# Mutating a minibinder against an RNA polymerase sigma factor

The binder covers a mostly helical surface of an RNA polymerase sigma factor. A hydrophobic patch of tryptophan, methionine, valine and leucine side chains is bordered by charged groups, with an aspartate in one area and an arginine and a lysine in another.

Target sequence: MAPVHGNVNPKQRQYEAMVRALSADLYRFAFWLSRSETVAQDLVQETFLRAWKNLDALRDAEAAKPWLFTILRREHARLYERKHFDTVEIDDSVPEDAAFASPERSGDAAQVRDAMLKLPDKYREPLAMQVLGGMSCDEIAAATDQQPGAIMTQLFRARQRLKRLLGGKAALEGGRP

Starting binder, 63 residues: SHSVLKRIKNLARRDPRFKKRLDAFLAENGIKLDEDDDDDENMSPEDLDLLLLFLIWFINIYQ

The predicted pose of the binder on its target:
Amino acid sequence: MAPVHGNVNPKQRQYEAMVRALSADLYRFAFWLSRSETVAQDLVQETFLRAWKNLDALRDAEAAKPWLFTILRREHARLYERKHFDTVEIDDSVPEDAAFASPERSGDAAQVRDAMLKLPDKYREPLAMQVLGGMSCDEIAAATDQQPGAIMTQLFRARQRLKRLLGGKAALEGGRP
Amino acid sequence: SHSVLKRIKNLARRDPRFKKRLDAFLAENGIKLDEDDDDDENMSPEDLDLLLLFLIWFINIYQ
């Protein structure tokens, strides 16, 4: 139920606290999945709308983050499904928003984020769930309907790819002078 | 273009919040950083993985 003006019930108070606490984390996760600021904003909005409708399913405050991350990942998967159904040529990636930049973050932090965004989707998604969502391998497996062994392999390959992108050896910018 | 270790050390010099969290993480996991050695290959793969995950976490969440 949407808020009644002048009187906030316990369910609405819980929801508003969750939004304040977790919206930035959800946006970060949505951006990792979609590589687009506008798609990420839409995903976060849709995630919170679904969370409101299903708030009774949340057992306690400590479970909120993995619960929301699972909802958001499912909404993102539905976006891929709609694109696939609506087009003849299939694109498994979503649009990348070129406007994403912070000048004060152009150093090592920006390079780490860029390396993360260059990972293939099948490695980036479980890594984002692990690192940003704090999810165990079993939780990621359940959320993605995969076997834990497959998730363990994906996470290992994600880390190995990242170590190369960040230059365990003398890495060149984009591989070009 | 820098190794994972060099990037961690660079951030620790520039950002006191990163340094504080890094020191706690190192102590919690029993990891020692050699201040004079930035070569990722001289660190155990397990410790390097933990440091990589910490770096990603700090950059994308703690800030």

Every structure and every effect on binding described here comes from computation, not measurement.

At the start, binder helix 3 lays Leu52, Leu55, Ile56 and Ile59 along the hydrophobic patch, while its Asp49 forms salt bridges with target Arg159 and Lys163. From binder helix 1, Arg7 pairs with target Asp108. Each round mutates the best design so far, called the parent, and is judged against it.

## Round 1: D49W + N60W

With D49W + N60W, predicted affinity decreases sharply. In the parent, binder Asp49 pairs with the target's basic residues, and binder Asn60 hydrogen-bonds to target Trp32 and, through its backbone, Arg28. The variant has no reliable bound structure. Lost salt bridges are a plausible cause, though either bulky tryptophan could also interfere. Both mutations are dropped.

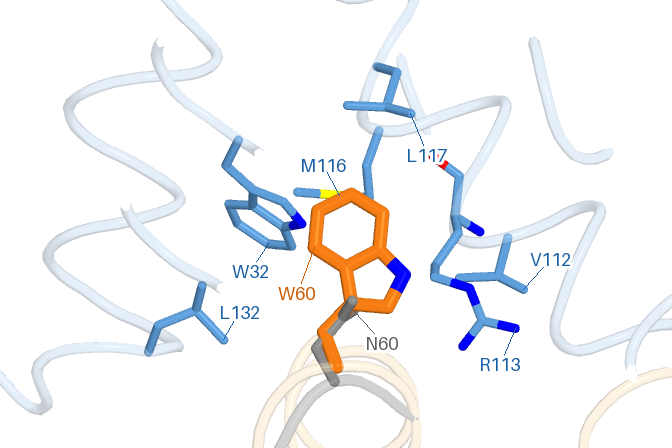
N60W overlaid on the parent's pose, with the old side chain gray, the new one orange, and target residues including Trp32, Met116 and Leu132 blue. Dashes in these pictures mark polar contacts in a single prediction; the text goes by what most predictions agree on, which may be fewer bonds.

## Round 2: I59V + Q63L

Predicted binding is improved by I59V + Q63L. In helix 3, the smaller Val59 keeps isoleucine's contacts with target Ala109 and Val112 but gives up Arg113. At the binder's C-terminus, Gln63 has no stable partner, whereas Leu63 rests against target Ala109. The added nonpolar contact may explain the gain, although neither mutation is tested alone. This variant becomes the parent.

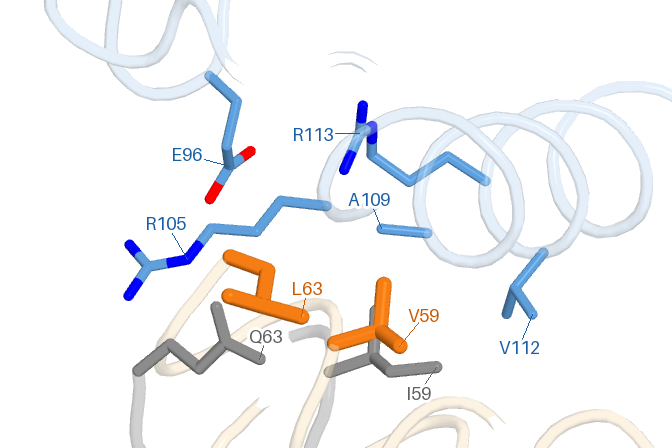
I59V and Q63L near target Ala109, Val112 and Arg113.

## Round 3: V4M + N60Y

V4M + N60Y leaves predicted binding essentially unchanged. Met4 in helix 1 only grazes target Leu166, as valine does. Binder Tyr60 trades asparagine's hydrogen bonds for one to the backbone of target Ala128, and lies against Trp32, Met116, Val131 and Leu132. The binder also shifts, gaining some contacts and losing others, so the effects may cancel. The parent stays.

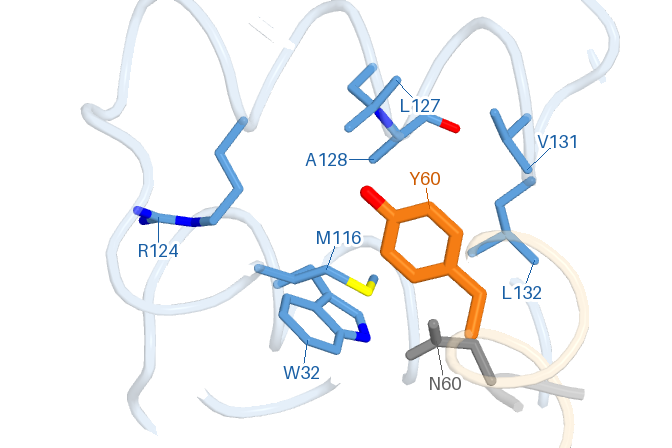
N60Y among target Trp32, Met116, Ala128, Val131 and Leu132.

## Round 4: R14H + L48W

The R14H + L48W variant ranks lower. Arg14 in helix 1 brushes target Glu104, while histidine makes no lasting contact. Leu48 in helix 3 sits against target Lys163, which tryptophan hardly reaches. Poorer packing or weaker attraction to the glutamate could account for the decline, despite a new contact between binder Val4 and target Leu166. Neither mutation is kept.

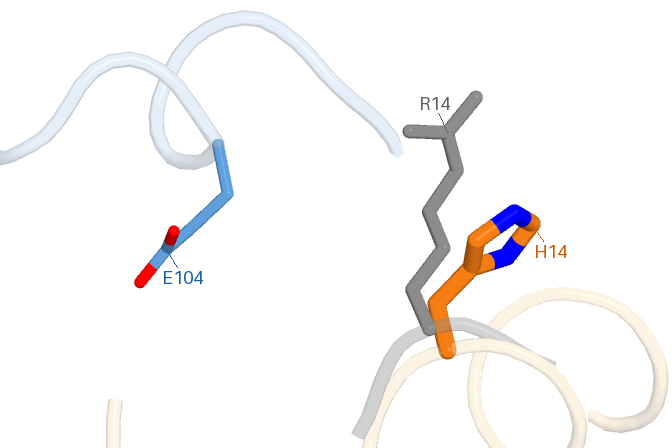
R14H beside target Glu104.

## Round 5: L52F + V59I

L52F + V59I makes the design much less likely to bind, by the model. The parent's Leu52 nestles among target Arg159, Leu162 and Lys163, but the variant cannot be placed with confidence. Since V59I merely restores a residue that the starting design accommodates, suspicion falls on the rigid phenylalanine ring. The pair is discarded.

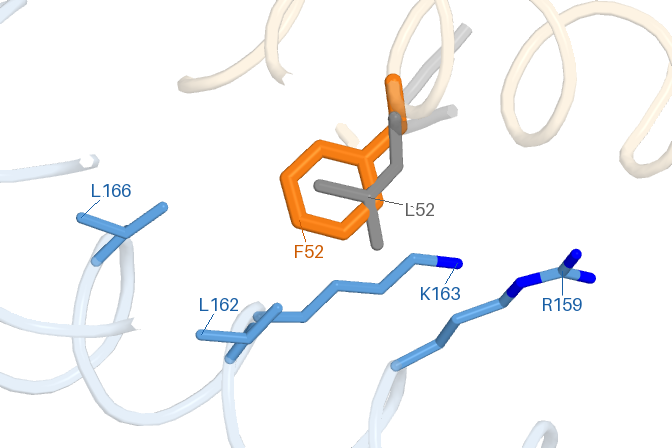
L52F among target Arg159, Leu162, Lys163 and Leu166.

## Round 6: L11D + I56V

Predicted binding is greatly reduced by L11D + I56V, and no dependable complex emerges. In the parent, Leu11 of helix 1 touches target Asp108, so an aspartate there would probably be repelled. Binder Ile56 contacts target Trp32, Met116, Val131 and Leu162, a hydrophobic site that valine may underfill. Either change could be responsible, and both are dropped.

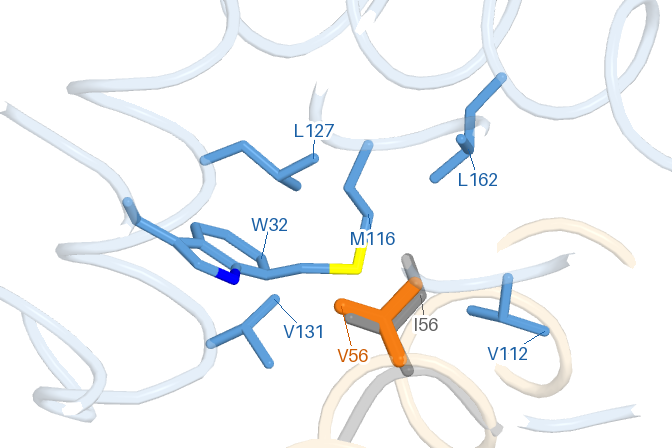
I56V with target Trp32, Met116, Val131 and Leu162.

## Round 7: D49E + L52W

D49E + L52W ranks far lower and is set aside, with its binding position unresolved. Glutamate preserves the charge that binder Asp49 offers target Arg159 and Lys163, though on a longer arm. Tryptophan is the more drastic change, and it may not fit where binder Leu52 meets those same residues.

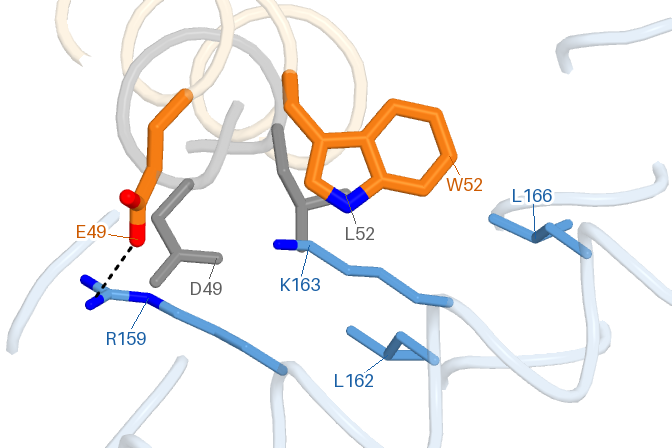
L52W and D49E near target Arg159, Leu162 and Lys163.

## Round 8: D49R + L63K

Predicted affinity falls steeply with D49R + L63K, and the parent stands. With no credible complex to inspect, the explanation rests on the old contacts. Arginine puts a positive charge where binder Asp49 pairs with target Arg159 and Lys163, probably turning attraction into repulsion. Lysine may also weaken the nonpolar contact of binder Leu63 with target Ala109.

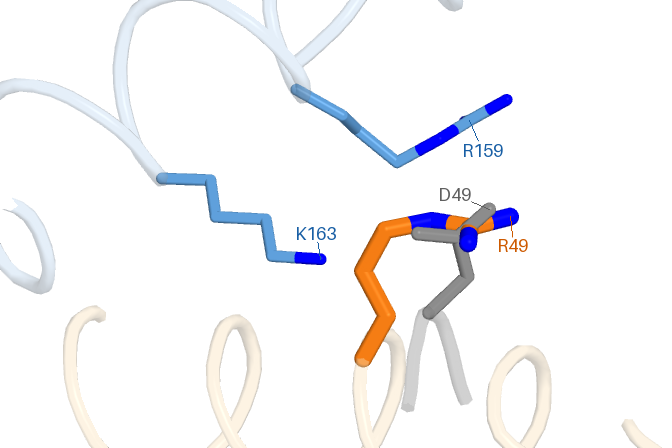
D49R beside target Arg159 and Lys163.

## Round 9: R14K + V59Q

By the model, R14K + V59Q is far less likely to bind, and its placement is uncertain. Lysine retains the binder's positive charge near target Glu104, a seemingly mild change. Glutamine brings a polar amide to where binder Val59 meets target Ala109 and Val112, and the cost of burying it is the likelier problem. Neither is carried forward.

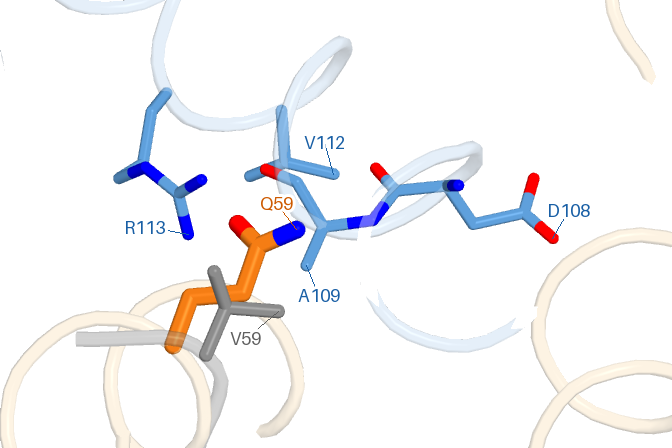
V59Q overlaid on the parent's pose, near target Ala109, Val112 and Arg113.

## Round 10: S3L + L52W

S3L + L52W brings a large decrease in predicted affinity and is rejected. Ser3 in helix 1 only skims target Leu166 and Gly167, whereas binder Leu52 is well packed. L52W has now lacked a trustworthy bound structure alongside two different mutations, which suggests that the site by target Arg159 and Lys163 cannot take an indole ring.

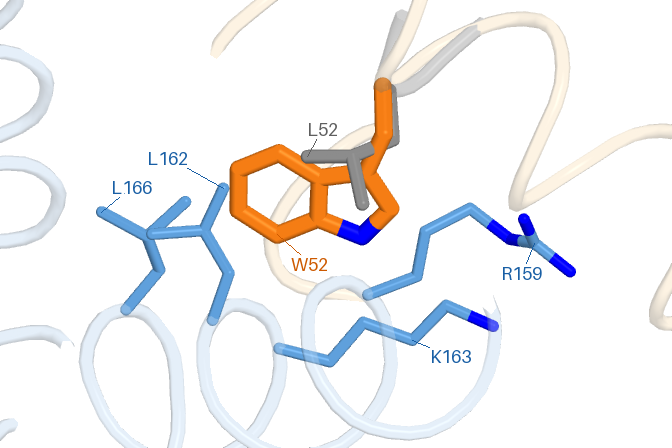
L52W superimposed on the parent's pose, with target Arg159, Leu162, Lys163 and Leu166.

## Round 11: R7H + L55S

After R7H + L55S, predicted binding is strongly reduced. Binder His7 still hydrogen-bonds to target Gln111 and touches Leu166, but lacks arginine's salt bridge to Asp108 and its hydrogen bond to the Leu166 backbone. Binder Ser55 loses leucine's contact with target Val112, and the binder's C-terminal end loses contacts with target Arg28 and Ala109. Both polar and nonpolar losses probably contribute. The parent is retained.

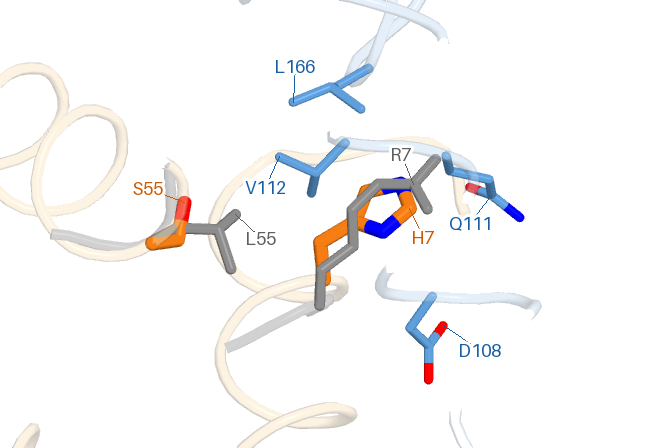
R7H and L55S with target Asp108, Gln111, Val112 and Leu166.

## Round 12: L11H + I56W

The design with L11H + I56W ranks much lower, has no well-defined binding mode, and is dropped. Tryptophan may overfill the space that binder Ile56 occupies between target Met116, Val131 and Leu162. Histidine also replaces the binder leucine that lies against target Asp108, so the effects cannot be separated.

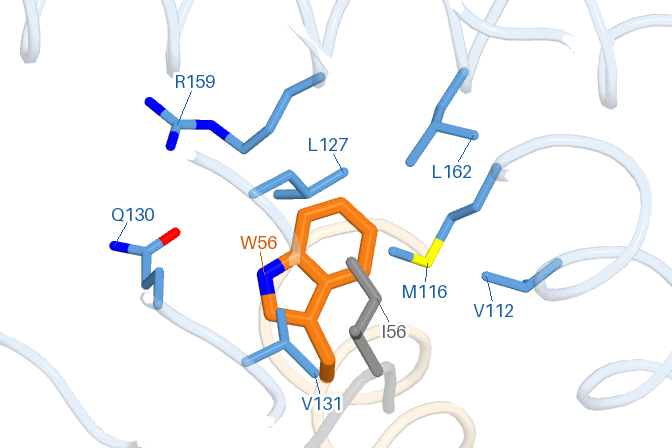
I56W among target Met116, Leu127, Val131 and Leu162.

## Round 13: I56W + N60L

I56W + N60L sharply decreases predicted affinity, so the parent remains. Both original residues contact target Trp32, and no convincing complex is found for their replacements. Leucine cannot make asparagine's side-chain hydrogen bond, but the recurrence of I56W points toward crowding at binder position 56.

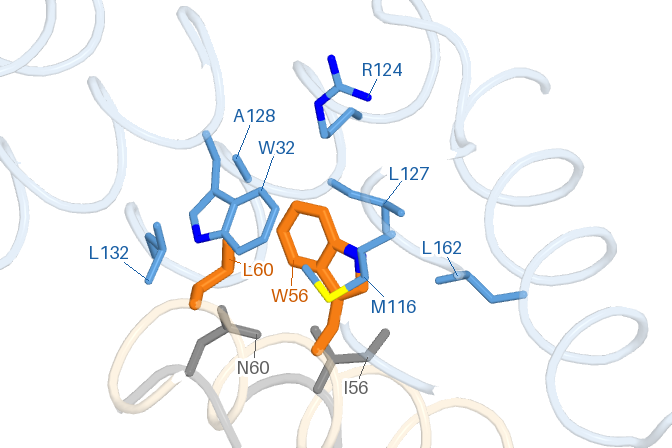
I56W and N60L near target Trp32, Met116, Leu132 and Leu162.

## Round 14: S3A + W57R

With S3A + W57R, predicted affinity increases. Binder Ala3, like serine, only brushes target Leu166 and Gly167. In helix 3, Arg57 keeps tryptophan's contact with target Val131 and adds a hydrogen bond to its backbone, while binder Val59 regains contact with target Arg113. Arginine can pack with its carbon chain and donate hydrogen bonds with its tip, which may outweigh the nearby positive charge of target Lys65. The mutations are not tested separately, and both enter the parent.

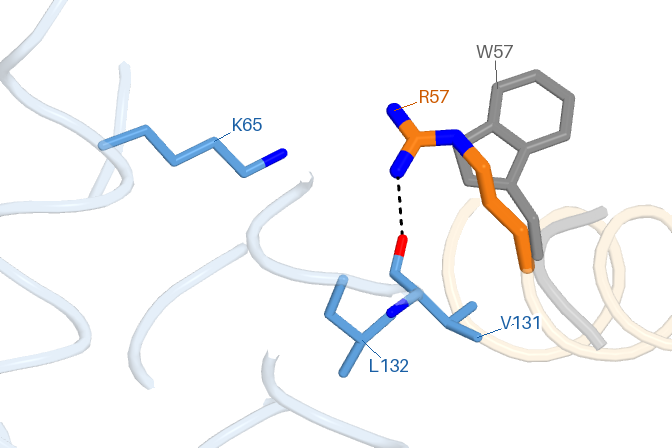
W57R with target Lys65, Val131 and Leu132.

## Round 15: L52Q + I61V

The model finds L52Q + I61V much less likely to bind. Binder Gln52 still touches target Arg159 and hydrogen-bonds to its backbone, but loses leucine's contact with Lys163. That lysine's salt bridge to binder Asp49 also disappears. Binder Val61 keeps its backbone hydrogen bond to target Arg28 but no longer reaches Leu132. The new bond apparently cannot repay these losses, and the variant is discarded.

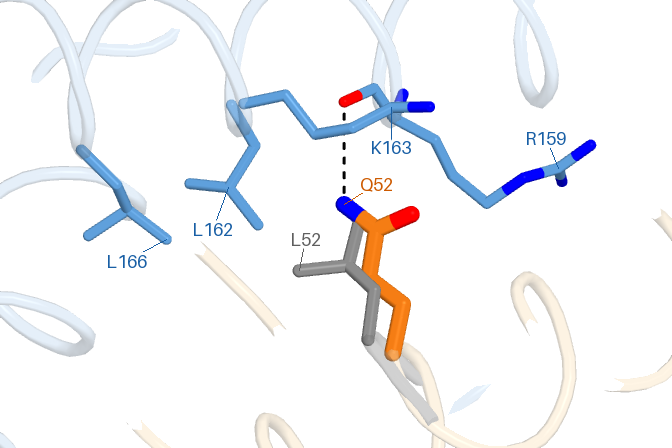
L52Q near target Arg159, Leu162 and Lys163.

## Round 16: R7E + L53F

Predicted binding is severely reduced with R7E + L53F, and the binder cannot be reliably positioned. Glutamate reverses the charge that binder Arg7 presents to target Asp108, and probably forfeits the hydrogen bonds to Gln111 and Leu166. Phenylalanine may also disturb the contact of binder Leu53 with target Arg159. Neither mutation is adopted.

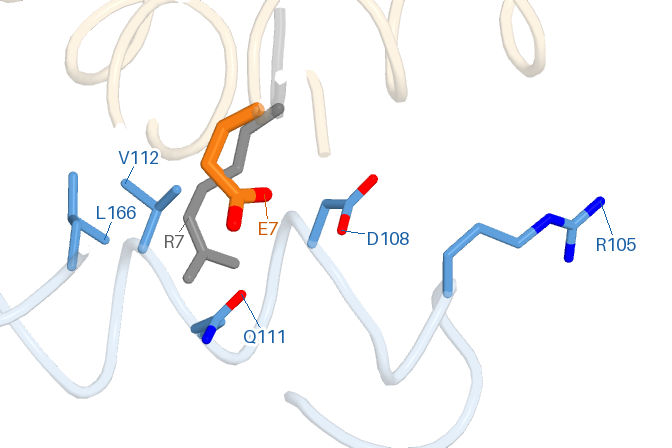
R7E beside target Asp108, Gln111 and Leu166.

## Round 17: S1I + L52R

S1I + L52R ranks far below the parent, yields no clear bound arrangement, and is dropped. The binder's N-terminal Ser1 has no persistent target contact, making L52R the likelier cause. It replaces a leucine lying against target Arg159 and Lys163 with a charge that both should repel.

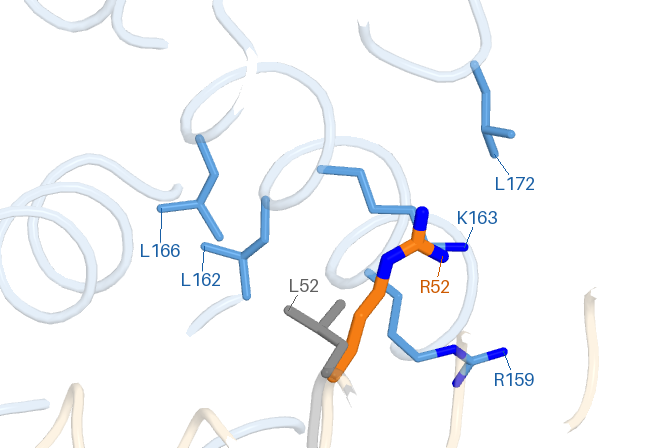
L52R overlaid on the parent's pose, among target Arg159, Leu162, Lys163 and Leu166.

## Round 18: D15N + N60L

D15N + N60L is more likely to bind, by the model, and both mutations are kept. Binder position 15 lies in a loop, with no stable target contact before or after. Binder Leu60 gives up asparagine's hydrogen bonds but stays against target Trp32 and reaches Met116 and Leu132. Better hydrophobic coverage plausibly outweighs the lost bonds, including one from the backbone of binder Val59 to target Arg113, though D15N may contribute indirectly. The result also supports I56W as the main liability in round 13.

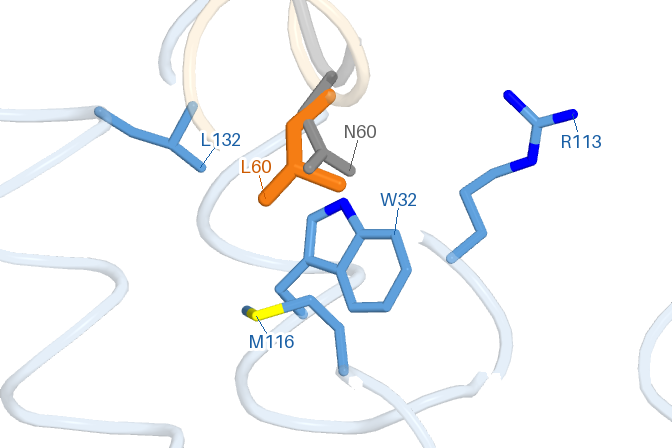
N60L with target Trp32, Arg113, Met116 and Leu132.

## The resulting design: S3A + D15N + W57R + I59V + N60L + Q63L

The best design combines the mutations of rounds 2, 14 and 18, and its predicted binding is greatly improved over the start, with a confidently modelled interface.

Final sequence: SHAVLKRIKNLARRNPRFKKRLDAFLAENGIKLDEDDDDDENMSPEDLDLLLLFLIRFVLIYL

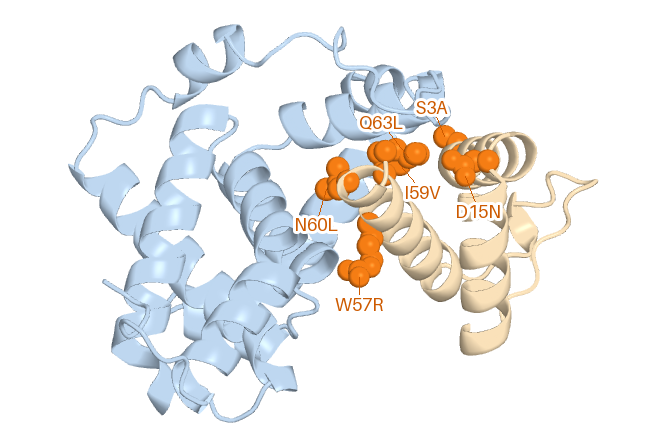
The whole final complex, with the target pale blue, the binder pale orange, and side chains that differ from the start as orange spheres.

## What this target wants from a binder

The predictions favor medium-sized aliphatic side chains along binder helix 3: Leu52 against target Arg159 and Lys163, Leu55 and Val59 against target Val112, Ile56 against target Met116 and Leu162, and Leu60 against target Trp32, Met116 and Leu132. Binder Leu48, Ile61 and Leu63 extend this nonpolar face.

Around it, they favor complementary polar groups: binder Arg7 for target Asp108 and Gln111, binder Asp49 for target Arg159 and Lys163, and binder Arg57 for the backbone of target Val131.

Because mutations come in pairs, each preference is an inference. On that basis, the predictions argue against reversing the charge at binder position 7 or 49, placing large aromatic rings at 52 or 56, and putting polar side chains at 52, 55 or 59.